Engineer: The target is an iron-sulfur cluster assembly accessory protein from unclassified Nitrospirota.

Target sequence: MDSMETTNTPVVTISEAALKEVKRLMNVQGITEGGLRLGVKGGGCSGLSYTVNFDDKIGQYDTVYEVDGIKLIVDAKSAIYLQGTQLDFHKDLTGGAFKFVNPNAQKTCGCGESFSA

Starting nanobody, numbered sequentially along the chain: EVQLVESGGGLVQPGGSLTLSCAASGFTLSSYWNAWYRQAPGKKRELVAGIFSGGHTGYMDSVKGRFTISRDNAKNSVYLQMNSLRAEDTAVYYCATLLGDDDYDYPYYYDNMLWGQGTLVTVSS

Analyst: All structures and binding effects here are computed predictions, not measurements.

Engineer: What does G58H in the binder's CDR2 do?

Analyst: It underperforms the starting design in silico, so the start remains the baseline. Neither has a reliable pose, leaving no contacts to explain the result.

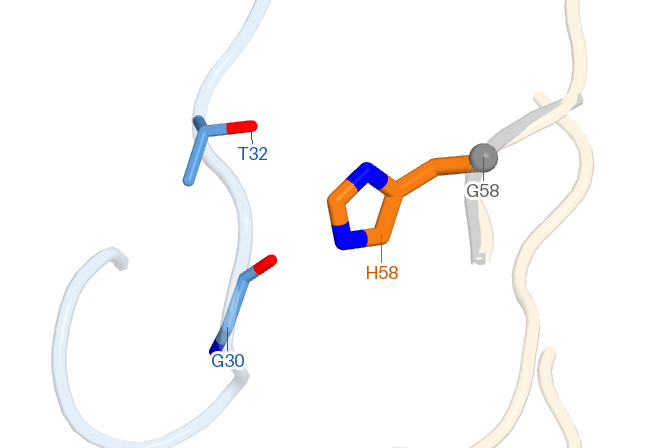
G58H near target G30 and T32, with the old binder overlaid on the new pose, the old side chain gray, the new one orange and target residues blue. Only one of the repeated predictions is pictured each time, with dashes for its possible hydrogen bonds; the text follows the consensus of the predictions, so the two can differ.

Engineer: And Y110E in CDR3?

Analyst: Predicted binding is improved, and this becomes the baseline. The binder now has a credible pose, with E110 against target Y61. A smaller, charged side chain may suit that loop better than another aromatic ring, though there is no dependable earlier pose to compare.

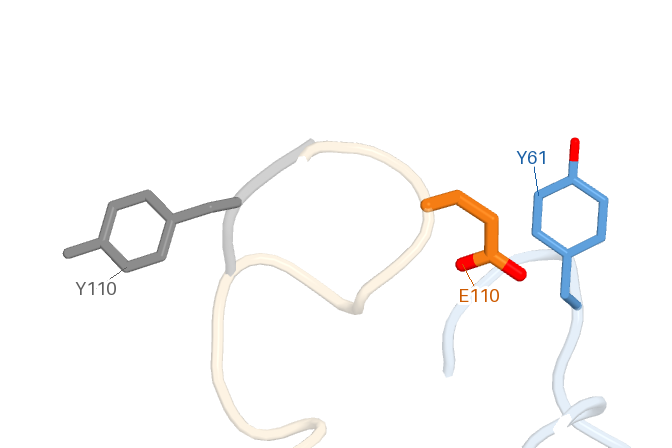
Y110E beside target Y61, with the old binder overlaid on the new pose.

Engineer: What about G58A on that baseline?

Analyst: Predicted binding is sharply reduced, so glycine stays. G58 grazes target helix residues I80 and Y81, and adding just a methyl group leaves the pose uncertain. Space may be tight, or the backbone may need a shape that glycine adopts most easily.

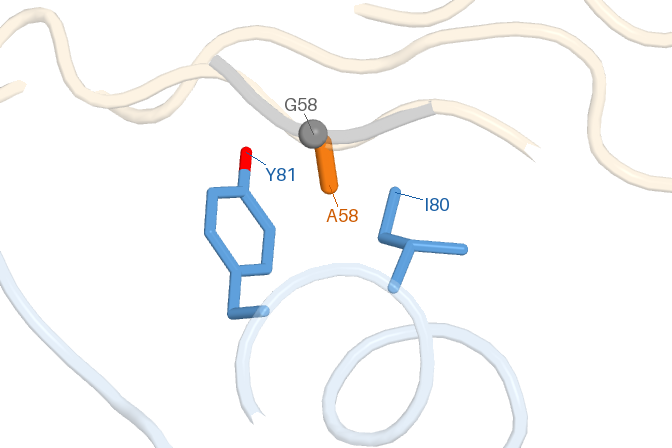
G58A overlaid on the earlier pose, near target I80 and Y81.

Engineer: How does Y109F in CDR3 fare?

Analyst: It underperforms badly in silico and is dropped. Y109 rests against target D75 and K77, whereas the variant has no settled placement. Only the hydroxyl is removed, which suggests that a polar tip suits these charged neighbours.

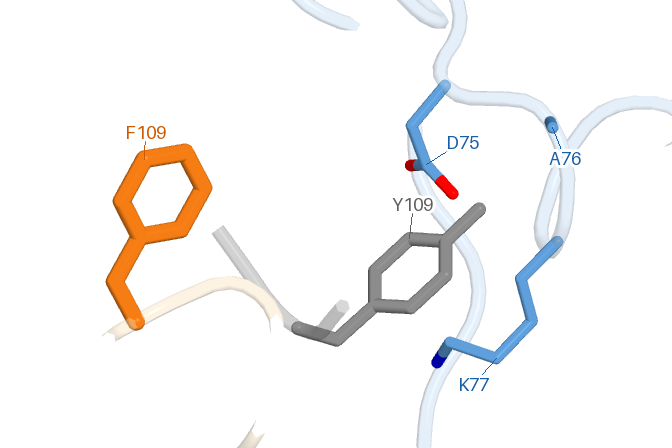
Y109F overlaid on the earlier pose, beside target D75, A76 and K77.

Engineer: And the same swap nearby, Y104F?

Analyst: Predicted binding is essentially unchanged, and the baseline keeps tyrosine. Y104 lies against target D75, while F104 has no lasting contact. Binder D103 gains a salt bridge to target K41, which may offset the loss.

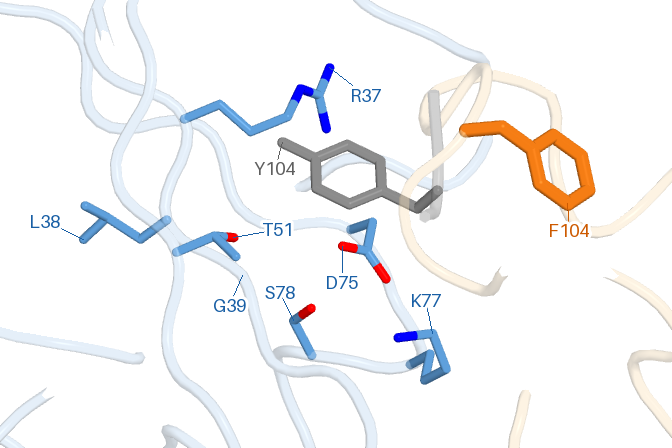
Y104F with target residues including R37, T51, D75 and K77.

Engineer: What happens with G50L/F52Y in CDR2?

Analyst: The pair underperforms in silico and is set aside. In the baseline, the G50 backbone hydrogen-bonds to target Y81, and F52 nestles among target V40, K41, G42, L48 and Y81. The variant cannot be placed reliably. Leucine could crowd the site, or the new hydroxyl could be costly to bury, but the effects are not separated.

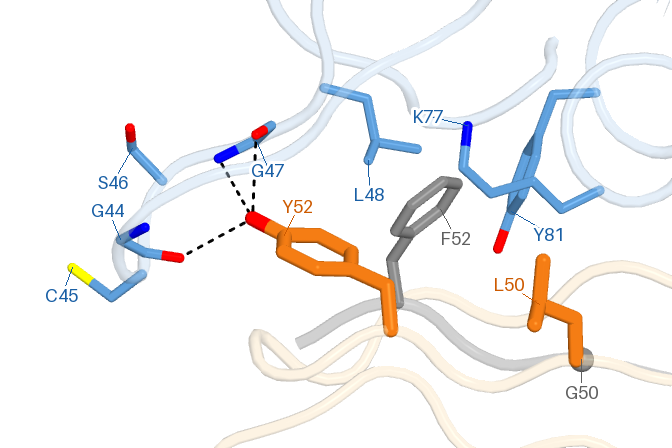
G50L/F52Y with target G44 through L48, K77 and Y81.

Engineer: And I51L/G58Y, also in CDR2?

Analyst: Predicted binding is greatly reduced, and neither change is kept. I51 lightly contacts target Y81, G58 brushes I80 and Y81, and the variant loses the defined pose. A bulky residue at 58 would fit the earlier setbacks there, although I51L may contribute.

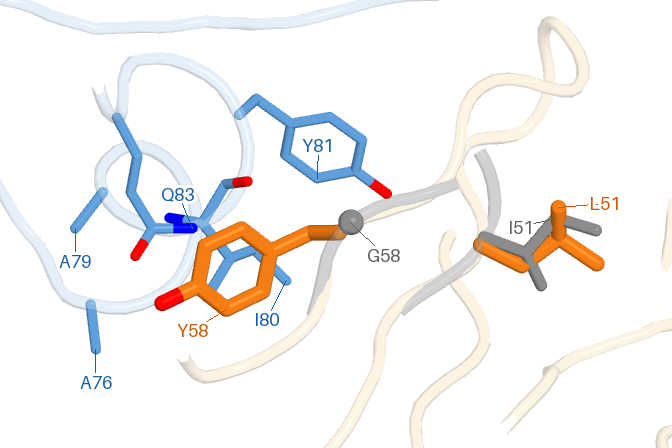
I51L/G58Y overlaid on the earlier pose, near target I80, Y81 and Q83.

Engineer: What does H56I do in that loop?

Analyst: It performs about like the baseline in silico, so histidine stays. Both residues touch target L48 and hydrogen-bond through their backbone to target Y81. Isoleucine adds packing against Y81 and the pose shifts, with no net benefit. A bond made by the backbone may explain why the side chain can vary.

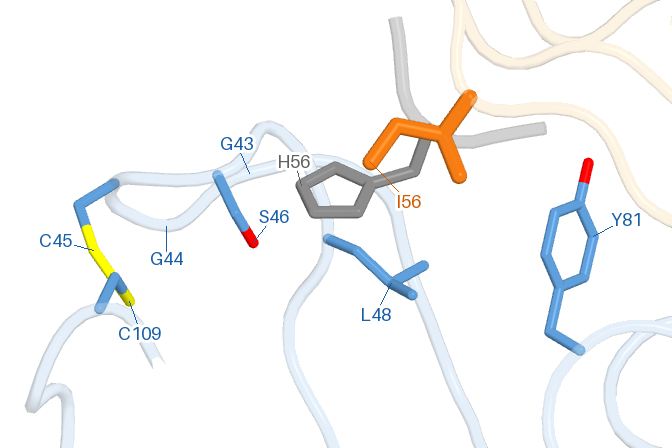
H56I with target residues including S46, L48 and Y81.

Engineer: And its neighbour, T57W?

Analyst: Predicted binding is reduced, so threonine remains. T57 only skims target Y81, yet with tryptophan the pose becomes unreliable. The large ring may disturb CDR2, but such a light contact explains little.

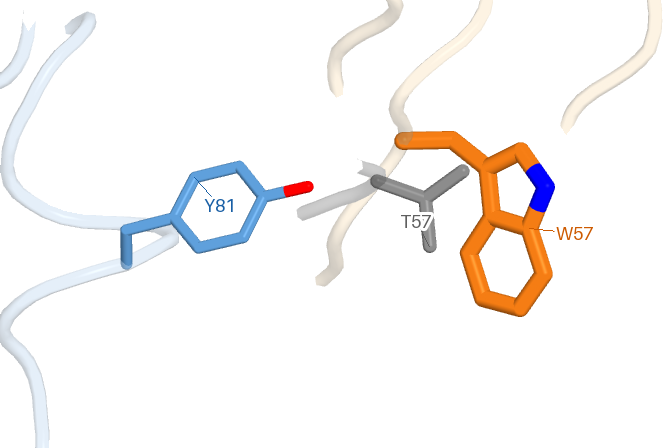
T57W beside target Y81.

Engineer: How about G58W?

Analyst: This variant underperforms by a wide margin in silico and is discarded. Glycine's light contact with target I80 and Y81 gives way to an unresolved pose. Small and large replacements both fare poorly, consistent with a need for glycine's size or backbone freedom.

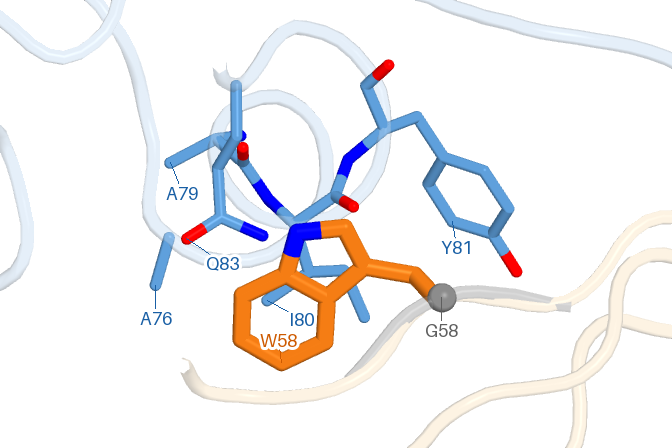
G58W overlaid on the earlier pose, near target I80, Y81 and Q83.

Engineer: Back in CDR3, what about Y108F?

Analyst: Predicted binding is reduced, and tyrosine is retained. Y108 makes only glancing contact with target K57, but without its hydroxyl the binder has no clear placement. The polar tip may suit the charged surroundings, though no specific bond accounts for this.

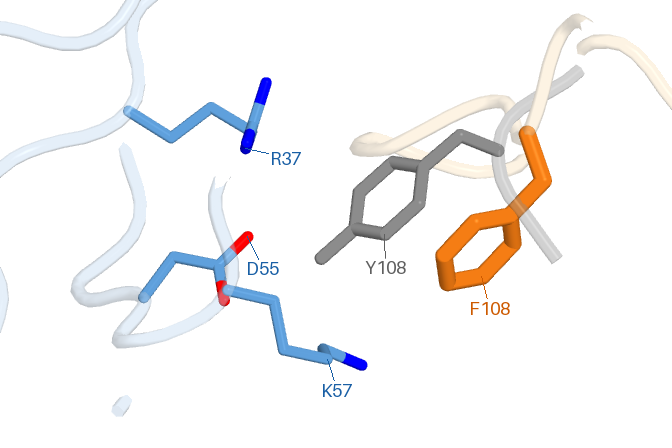
Y108F near target R37, D55 and K57.

Engineer: What comes of W33M in CDR1?

Analyst: It strongly underperforms in silico, so the baseline stands. W33 lies against target K77 and hydrogen-bonds to target Y81, while the variant has no trustworthy pose. Methionine lacks both the flat ring and its hydrogen-bond donor, and either loss could matter.

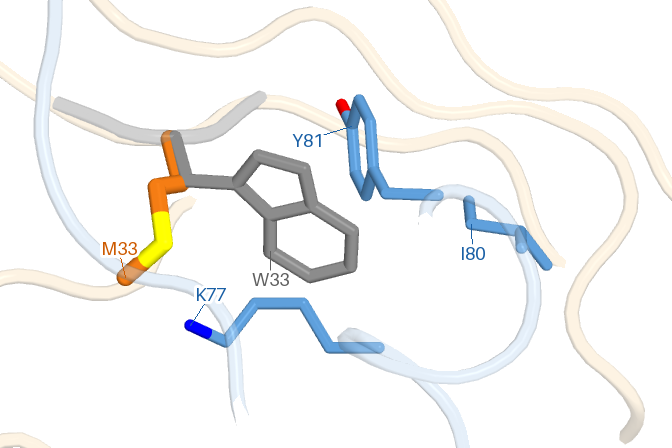
W33M overlaid on the earlier pose, beside target K77, I80 and Y81.

Engineer: And G54S/D102S, spanning CDR2 and CDR3?

Analyst: Together they reduce predicted binding and are not carried forward. G54 has no persistent contact, whereas D102 sits against target K41 and hydrogen-bonds to the backbone of target G42. The variant's pose is uncertain. Losing an acidic group beside lysine is a plausible cause, but G54S could also alter its loop.

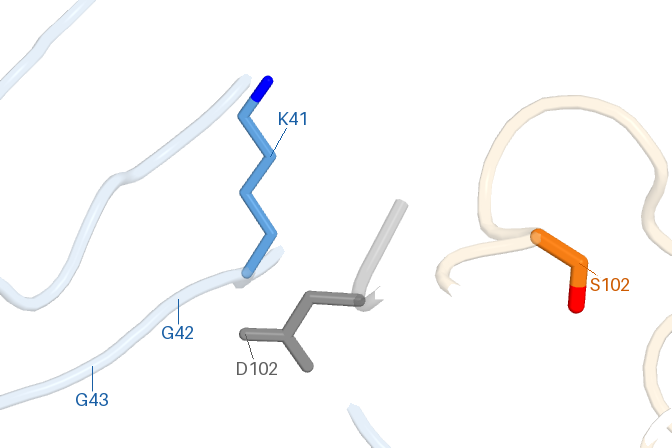
D102S overlaid on the earlier pose, beside target K41, G42 and G43.

Engineer: What does H56W give?

Analyst: Predicted binding is about the same, and the change is not adopted. W56 keeps the contact with target L48 and the backbone bond to Y81. It also reaches target S46, G47 and K107, hydrogen-bonding to the S46 backbone. Elsewhere, binder P107 meets target G59, while binder D102 stops packing against K41. The broader contact brings no evident advantage.

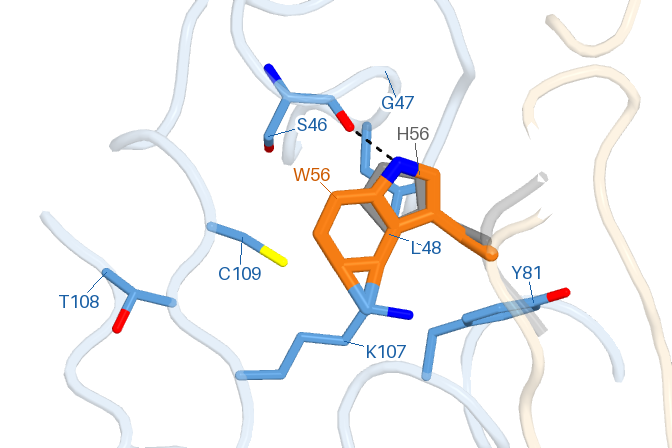
H56W with target residues including S46, G47, L48, Y81 and K107.

Engineer: How does H56A/G100V compare?

Analyst: It outperforms the baseline in silico and replaces it. A56 fits against target G47 and L48 and preserves the backbone bond to Y81. Position 100 in CDR3 has no stable target contact before or after.

Binder D102 loses its K41 packing and trades its earlier bond to target G42 for one between the two backbones. Binder D105 now touches target T51 and hydrogen-bonds to N53. Valine may restrain CDR3, or alanine may let the binder settle differently, so neither change gets sole credit.

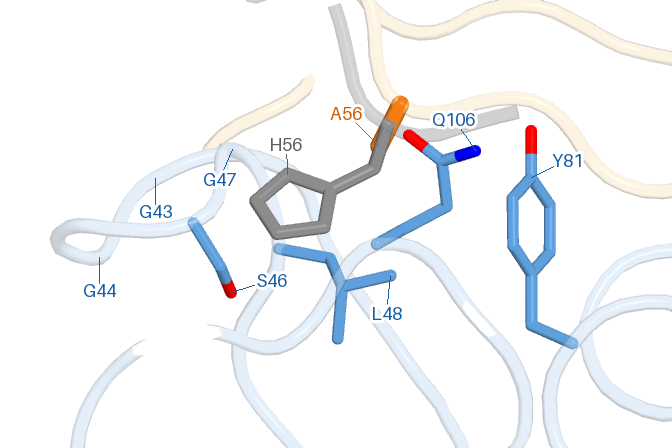
H56A with target residues including G47, L48 and Y81.

Engineer: What about L98D in CDR3?

Analyst: Predicted binding is greatly improved, making this the baseline. L98 grazes target K77, while D98 holds no steady contact. Around it, binder F52 gains packing against K77, and binder Y108 against target Y61 and D75. Binder P107 leaves target R37, and Y109 loses both its packing on K77 and its bond to that residue's backbone.

A negative charge near K77 may be favorable, or CDR3 may rearrange helpfully. No direct salt bridge appears, so both explanations are inferences.

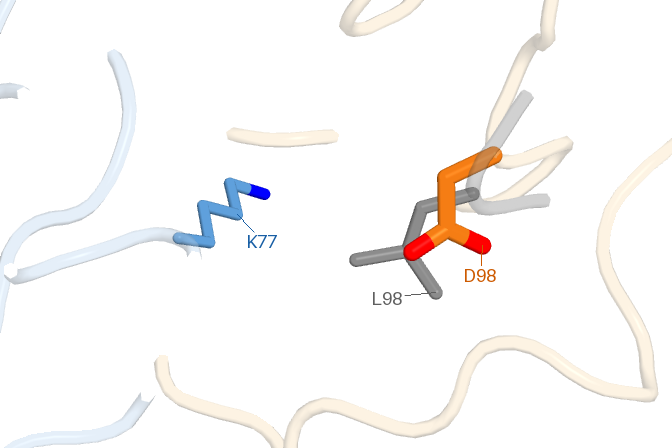
L98D near target K77.

Engineer: And F52I in CDR2?

Analyst: It underperforms heavily in silico, so phenylalanine stays. F52 spans target V40, K41, G42, L48, K77 and Y81, and with isoleucine no convincing pose emerges. A branched hydrophobic side chain probably cannot cover that surface as the flat ring does.

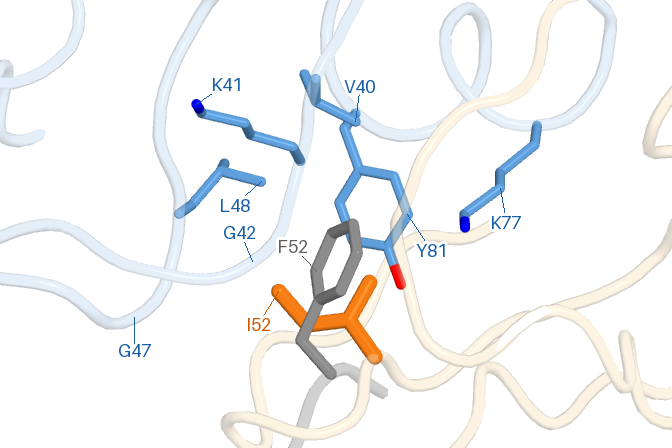
F52I with target residues including V40, K41, G42, L48, K77 and Y81.

Engineer: Which design comes out best overall?

Analyst: The one carrying H56A/L98D/G100V/Y110E, which far outperforms the start in silico and has a confidently predicted interface.

Final sequence: EVQLVESGGGLVQPGGSLTLSCAASGFTLSSYWNAWYRQAPGKKRELVAGIFSGGATGYMDSVKGRFTISRDNAKNSVYLQMNSLRAEDTAVYYCATDLVDDDYDYPYYEDNMLWGQGTLVTVSS

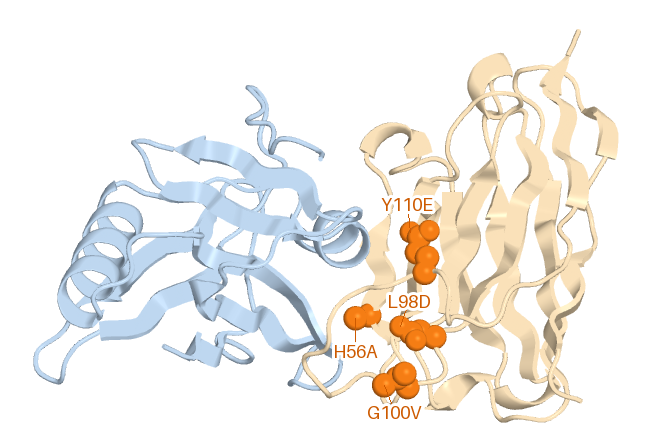
The final complex, with the target pale blue, the binder pale orange and side chains that differ from the start as orange spheres.

Engineer: So what does this target want from a binder?

Analyst: The predictions favor a binder that surrounds target K77 and Y81. Binder W33 supplies a ring with a hydrogen-bond donor, F52 a flat hydrophobic face, and the backbones of G50 and A56 bond to Y81. Framework L47 adds hydrophobic contact with K77 and I80, while binder Y59 and K64 meet target Q83.

In CDR3, they favor acidic residues and tyrosines. D102 bonds to target G42, D105 to N53 and Y106 to K77, while Y108, Y109 and E110 gather at target Y61. Aspartate is preferred to leucine at 98 despite lacking a steady contact, and V100 is supported only together with A56.

Binder position 56 tolerates varied side chains, and 104 accepts phenylalanine. The predictions argue against replacing G58, putting tryptophan at 57, removing the hydroxyls of Y108 or Y109, or giving up the aromatic rings at 33 and 52.